**Interviewer:** A methionine on a helix of the target, an Lrp/AsnC family transcriptional regulator from Antarcticimicrobium, meets both helices of our 64-residue minibinder.

The target sequence is: MLDDTDRRLLRHLQADPAQSVADLARASGVAASKAYKRLERLEAAGVLKGQRAVIDWRALGYAVEVSLRVSLDKTEPRAFDEFIAVAREVPEVSEIQTFLGRVDVRLTVLARDMRHYQEIYRSRILTLPHIVDVEALMHVTTIKDVEALPL

The starting binder is: SHKPTPEERRQIDARIEELIEQFNALIGLLRERGGELSEEEKREIYRQLNEKLAEMMRKVRVLQ

Predicted starting complex, target first:
């Protein structure tokens, strides 16, 4: 259960993730020792899942991002497990999501250009087991990419 | 589903190559001159990009 102190720490952490814990504590109105202890507890509980480097893929030469909606053969009991097992090994697939109520899987594919995407699609996506249908939406622009939880 | 003849395969391959080139050209246009385009012009380019992607994927699937 999150108390008010935990919520303040997480709110300020969202606003400036790179700040020191000492600065975070100051911004949150809590003693530094308390902030350290609370953050450690939040991490141990899995509430604060960690940090990662966020890299602009376009700066690395990836100009094409495609969101694939995949429908699987519902008559095959192992369809989901077999599909996911192979799909997670495709390096250019950066996200895999599944949805309740149906075997619908969403894949995010990153490619340098359309030729590279066609190669990935032909050799790595269409070869995945149990596909009934694939629908694509090409990502063209990002209008908003700021994540802030209501804390 | 219909399996393509060798001639049909060559025509599909040629169309796929054409779509790849057209798609990449539109992406280049957006990257190089996107700031000079009106919102209407950009929306038309986005629509064309989506249509070309969908067609390319259908053509590739026919060959598989």
């Amino acid at each position: 259960m999150l108390d008010d102190t935990d919520r303040r720490l997480l709110r300020h952490l969202q606003a400036d993730p790179a700040q020191s814990v000492a600065d975070l504590a100051r911004a949150s109105g809590v003693a530094a020792s308390k902030a350290y202890k609370r953050l450690e507890r939040l991490e141990a509980a899995g509430v604060l899942k960690g940090q990662r480097a966020v890299i602009d893929w376009r700066a690395l030469g990836y100009a094409v991002e495609v969101s694939l909606r995949v429908s699987l053969d519902k008559t095959e009991p192992r369809a989901f497990d077999e599909f996911i097992a192979v799909a997670r090994e495709v390096p250019e697939v950066s996200e895999i999501q599944t949805f309740l109520g149906r075997v619908d899987v969403r894949l995010t594919v990153l490619a340098r250009d359309m030729r590279h995407y066609q190669e990935i699609y032909r050799s790595r996506i269409l070869t995945l087991p149990h596909i009934v249908d694939v629908e694509a939406l090409m990502h063209v622009t990002t209008i908003k990419d700021v994540e802030a939880l209501p804390l | 589903s219909h399996k393509p003849t060798p001639e049909e395969r060559r025509q599909i391959d040629a169309r796929i190559e054409e779509l790849i080139e057209q798609f990449n050209a539109l992406i280049g246009l957006l990257r190089e001159r996107g700031g000079e385009l009106s919102e209407e012009e950009k929306r038309e380019i986005y629509r064309q990009l989506n249509e070309k992607l969908a067609e390319m994927m259908r053509k590739v699937r026919v060959l598989q």

What surrounds that methionine?

**Designer:** The target's Met114 belongs to a largely hydrophobic surface where helix meets strand, with charged residues at the rim. All structures and binding changes here come from computation, not measurement.

**Interviewer:** Round one pairs Ile20→Trp in the binder's first helix with Val60→Glu in its second. Ile20 rests against the target's Met114, Arg115 and Gln118, and Val60 against its Gln118, Tyr121 and Arg122. What happens?

**Designer:** The pair is predicted to be severely damaging, leaving no reliable bound arrangement. Tryptophan may be too bulky, or glutamate too polar for valine's place. The starting design remains the baseline, meaning the best so far.

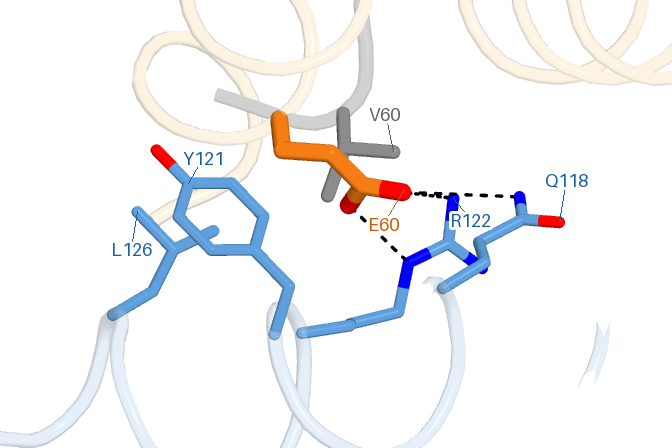
Val60→Glu, with the old side chain gray, the new one orange, and target Gln118, Tyr121, Arg122 and Leu126 blue. The close-ups each come from a single predicted structure, whose polar contacts are dashed; only those that persist from model to model count as bonds in the text.

**Interviewer:** What about Lys3→Arg with Asn50→Gln? Lys3, in a loop, has no lasting target contact, while Asn50, in the second helix, grazes the target's Met138.

**Designer:** They are predicted to be advantageous, and both enter the baseline. Gln50 hydrogen-bonds to the target backbone at Ala136 and Met138, although binder Leu49 loses its packing against target Met138, as does binder Arg61 against target Leu126. Arg3 stays uninvolved, so the longer amide reaching the strand is the likelier cause, though it isn't isolated.

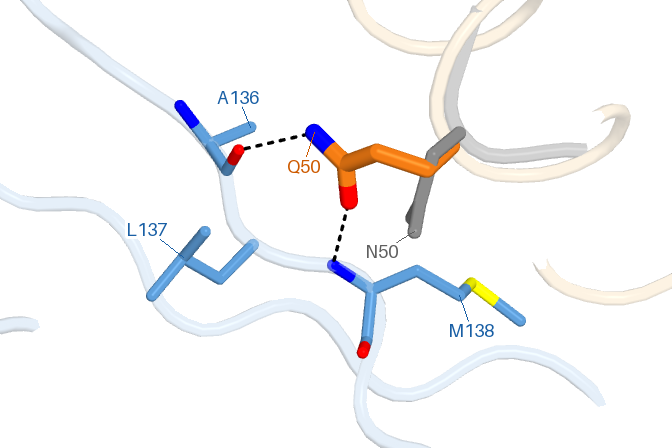
Asn50→Gln beside target Ala136, Leu137 and Met138.

**Interviewer:** Round three combines Ile16→Gln, where the first helix brushes target Gln118, with Gln50→Ile, at those backbone bonds.

**Designer:** That is predicted to be very damaging, with no dependable placement of the binder. Isoleucine's side chain cannot hydrogen-bond, which may explain it, but position 16 could contribute. Neither edit stays.

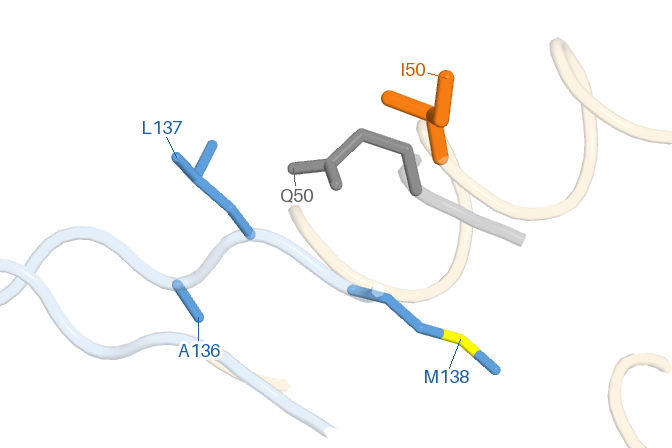
Gln50→Ile with target Ala136, Leu137 and Met138.

**Interviewer:** And Phe23→Arg with Arg61→Tyr? Phe23, in the first helix, lies against target Met114 and Met138. Arg61, in the second, bonds to the backbone of target Val132 and forms a salt bridge with its Asp133.

**Designer:** Heavily damaging, the prediction says, and no convincing complex forms. A charge between methionines is plausibly costly, as is losing arginine's polar contacts. The baseline holds.

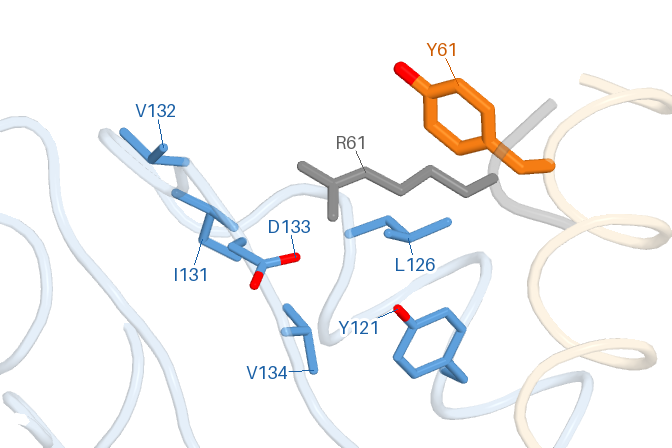
Arg61→Tyr near target Leu126, Val132 and Asp133.

**Interviewer:** Round five makes Glu17→Gln and Asn24→Phe in the first helix. Glu17 forms a salt bridge with target Arg115, and Asn24 hydrogen-bonds to the backbone of target Met114.

**Designer:** These are predicted to be severely damaging and are dropped. The binder's position becomes uncertain. Glutamine lacks the charge and phenylalanine the amide, so either loss could be responsible.

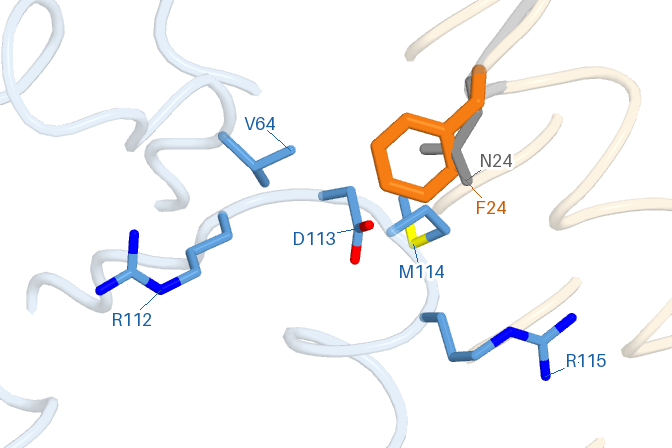
Asn24→Phe, laid onto the earlier design's pose, near target Asp113, Met114 and Arg115.

**Interviewer:** How do Ile20→Ala and Arg61→Ile fare? The old residues touch the target's helix around Met114 and its strand at Val132 and Asp133, respectively.

**Designer:** The combination is predicted to be highly damaging, without a credible docking, so the baseline stands. Alanine probably leaves a gap, while isoleucine cannot reproduce arginine's polar bonds.

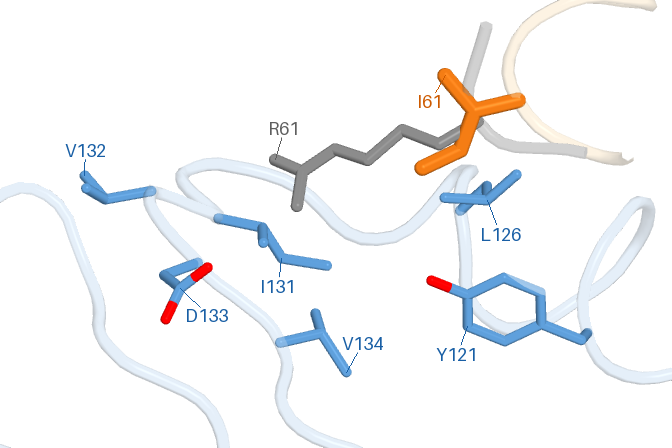
Arg61→Ile among target Leu126, Val132, Asp133 and Val134.

**Interviewer:** Round seven brings Ile16→Met, at the light contact with target Gln118, and Met57→Gln. Met57 extends from the second helix to the target's Leu68, Tyr117, Tyr121 and Ala136.

**Designer:** Together they are predicted to be very damaging, and neither is kept. No trustworthy complex emerges. I suspect a polar amide suits that hydrophobic pocket poorly, though the edits aren't separated.

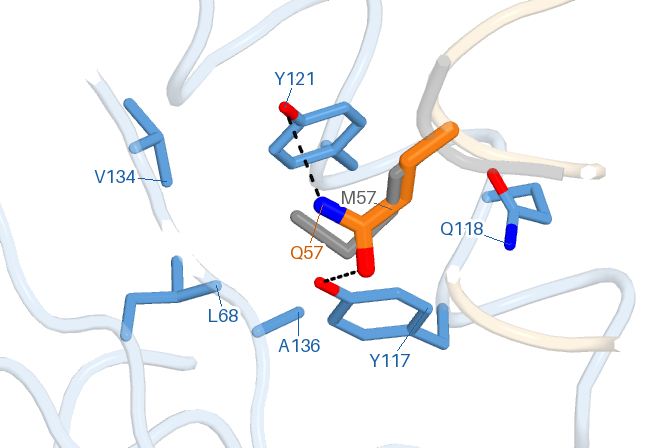
Met57→Gln with target Leu68, Tyr117, Tyr121 and Ala136.

**Interviewer:** What of Gln50→Asn with Leu53→His? Gln50 bonds to the target's strand, and Leu53, a turn along, sits against target Val66, Met114, Tyr117, Ala136 and Met138.

**Designer:** This pair is predicted to be severely damaging, with no settled binding mode, and is discarded. The starting design has an interface despite Asn50, so suspicion falls on burying a polar histidine, perhaps compounded by the shorter amide.

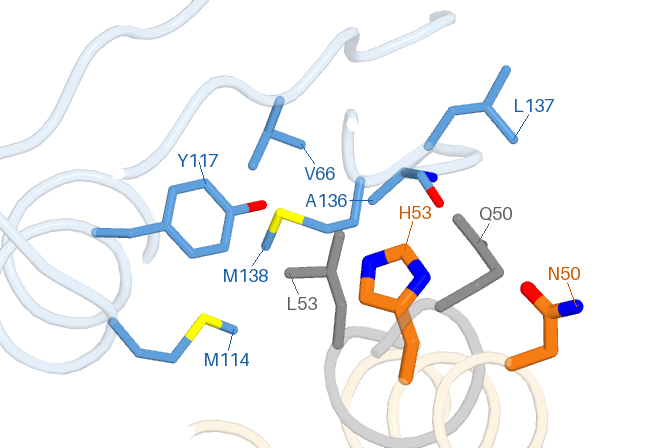
Leu53→His and Gln50→Asn near target Val66, Tyr117, Ala136 and Met138.

**Interviewer:** Round nine is Arg61→Trp alone, at the polar contacts with target Val132 and Asp133.

**Designer:** It is predicted to be advantageous and joins the baseline. Trp61 lies against target Leu126, Ile131 and Val134. The backbone of binder Met57 gains a hydrogen bond to target Tyr121, while binder Val60 loses target Gln118. A broad ring covering hydrophobic residues seems to repay the lost polar bonds. Tyrosine and isoleucine here each come with another edit, so their rounds don't show that arginine is required.

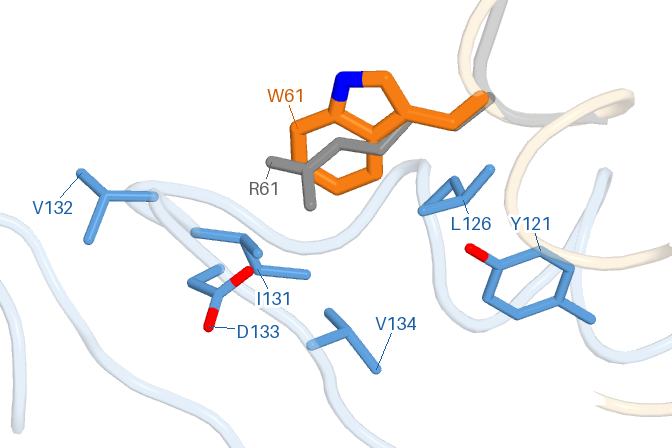
Arg61→Trp beside target Leu126, Ile131 and Val134.

**Interviewer:** And Phe23→Met with Lys59→Leu? Phe23 touches target Met114 and Met138, while Lys59, in the second helix, has no stable target partner.

**Designer:** Both carry forward, since the pair is predicted to be advantageous. Met23 keeps only target Met114, which gains binder Ile27 as a neighbour and loses binder Leu53. Leu59 stays off the interface. A flexible side chain may ease packing, or leucine may support the helix; the contacts don't decide.

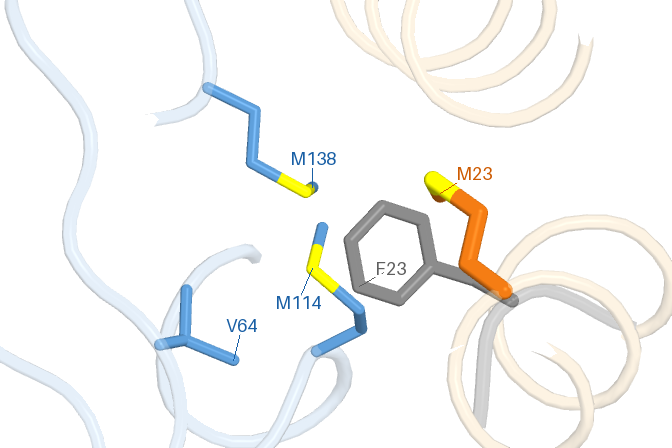
Phe23→Met with target Val64, Met114 and Met138.

**Interviewer:** Round eleven makes Gln11→Glu and Glu32→Phe, at first-helix positions without persistent target contacts.

**Designer:** They are predicted to be tolerated, with binding essentially unchanged. Neither new residue engages the target, which probably explains it. The baseline stays.

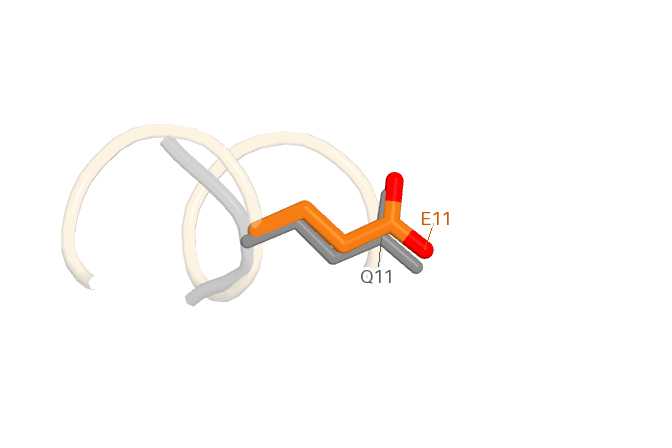
Gln11→Glu, with no target residue close enough to draw.

**Interviewer:** What about Asn24→Ser with Val60→Met? Asn24 both hydrogen-bonds to and leans on target Met114, and Val60 meets target Tyr121 and Arg122.

**Designer:** That is predicted to be damaging, though less so than the earlier setbacks, and isn't adopted. Ser24 only skims Met114, and Met60 contacts target Gln118 and Tyr121. Binder Met57 loses target Leu68 and its bond to Tyr121. Serine may be too short, or the larger methionine may disturb nearby packing.

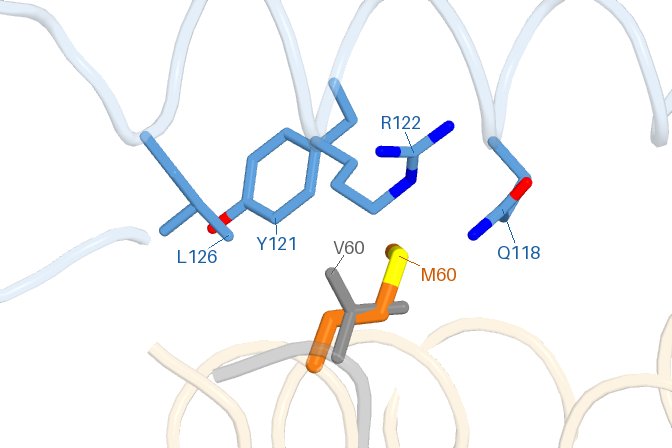
Val60→Met near target Gln118, Tyr121 and Arg122.

**Interviewer:** Round thirteen pairs Glu32→Phe, off the interface, with Trp61→Arg. Trp61 now covers target Leu126, Ile131, Val132 and Val134.

**Designer:** The pair is predicted to be tolerated, about level with the baseline, which is retained. Phe32 finds no partner. Arg61 touches target Leu126 and bonds to the Val132 backbone. Target Gln118 trades binder Ile16 for Val60, and binder Met57 loses its bond to target Tyr121. Arginine apparently offers another workable fit, so tryptophan's earlier advantage may depend on the surrounding sequence.

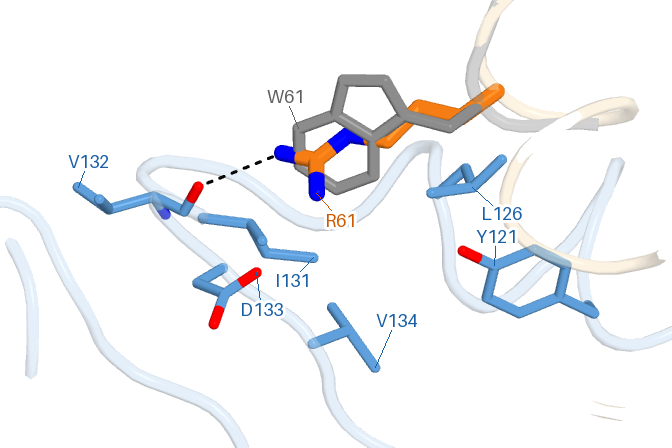
Trp61→Arg with target Leu126, Ile131, Val132 and Val134.

**Interviewer:** How about Ile20→Arg and Leu53→Ala? Ile20 adjoins target Met114, Arg115 and Gln118, and Leu53 adjoins target Val66, Tyr117, Ala136 and Met138.

**Designer:** They are predicted to be severely damaging, and the binder can't be placed reliably. Arginine would bring positive charge beside target Arg115, and alanine would probably hollow out the central packing. Both are left behind.

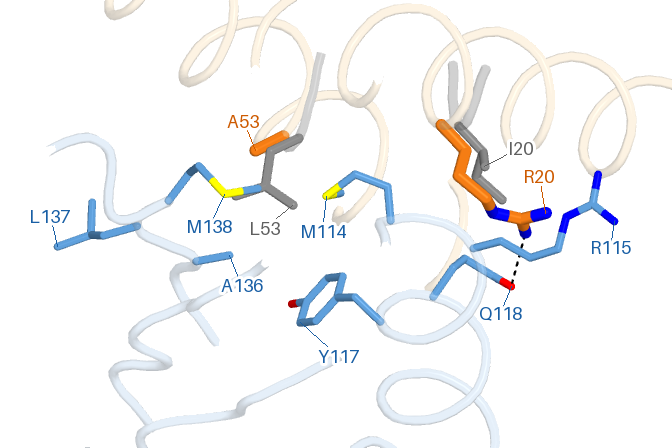
Ile20→Arg and Leu53→Ala near target Met114, Arg115, Tyr117 and Met138.

**Interviewer:** Round fifteen has Gln11→Glu and Arg33→His. Neither first-helix residue consistently touches the target.

**Designer:** These are predicted to be tolerated, making no real difference. The replacements also stay clear of the target, and the baseline is unchanged.

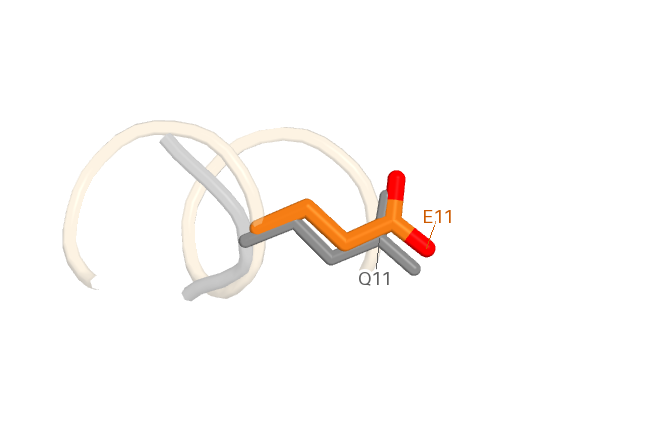
Gln11→Glu, without any target residue in drawing range.

**Interviewer:** And Asp13→Glu, another first-helix position with no regular target contact?

**Designer:** Tolerated, with a neutral effect on predicted binding, so it isn't kept. Glu13 gains no partner. Binder Val60 picks up target Gln118 and binder Trp61 loses target Val132, apparently without consequence.

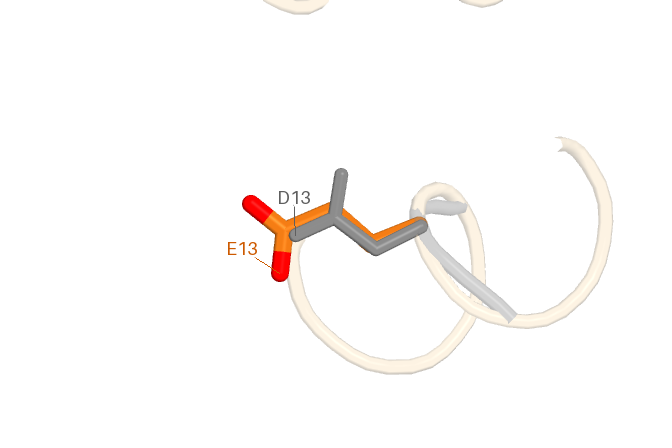
Asp13→Glu, with no target residue near enough to show.

**Interviewer:** Round seventeen pairs Arg31→Leu with Arg43→Gln. Arg31, in the first helix, just reaches target Ala63, while Arg43, in the second, has no firm target contact.

**Designer:** The edits are predicted to be tolerated, performing much like the baseline, which stays. Leu31 brushes target Arg58 and Ala63, and Gln43 remains uninvolved. Such glancing contacts probably matter little.

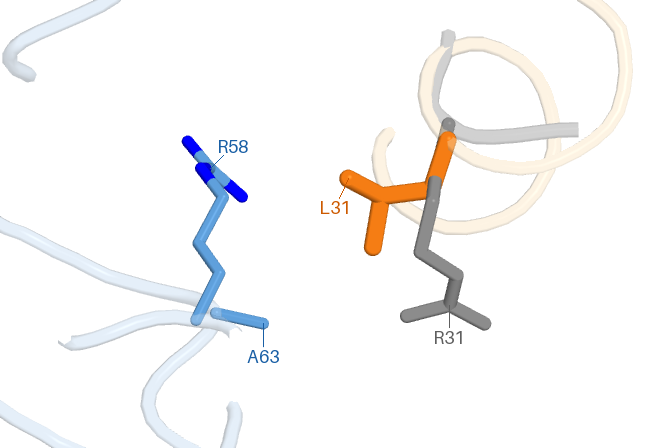
Arg31→Leu beside target Arg58 and Ala63.

**Interviewer:** Which design is best overall?

**Designer:** The one from round ten, carrying Lys3→Arg, Phe23→Met, Asn50→Gln, Lys59→Leu and Arg61→Trp. Its predicted binding is far better than the starting design's, and its interface is modelled with confidence.

Its sequence is: SHRPTPEERRQIDARIEELIEQMNALIGLLRERGGELSEEEKREIYRQLQEKLAEMMRLVWVLQ

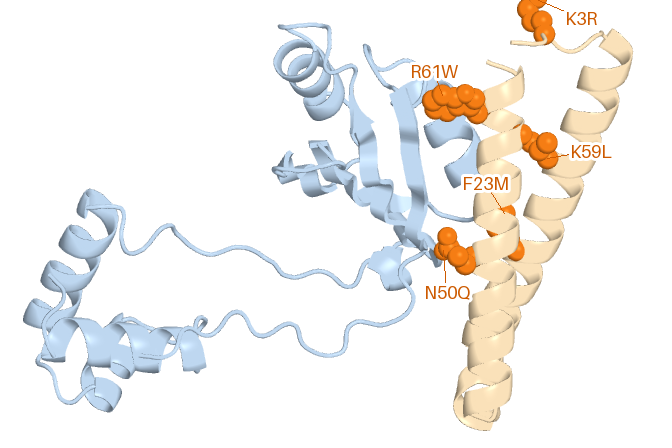
The whole final complex, with the target pale blue, the binder pale orange, and side chains that differ from the start as orange spheres.

**Interviewer:** What does this target want from a binder?

**Designer:** The predictions favor a hydrophobic core with well-placed polar bonds around it. On the binder's first helix, Ile20, Met23 and Ile27 gather around target Met114. On its second, Leu53, Met56, Met57 and Val60 cover the surface around target Tyr117 and Tyr121, while Tyr46 and Leu49 meet target Val140 and Met138.

They also favor amides that reach the target's backbone, glutamine at binder position 50 and asparagine at 24, along with glutamate at 17 facing target Arg115. At binder position 61, tryptophan suits the patch around target Leu126 and Ile131, although arginine can serve.

They argue against putting polar or charged residues into the core, sharply changing side-chain size there, or removing those amides, though that evidence comes from paired edits. Changes confined to positions outside the interface or at its fringe are predicted to do little.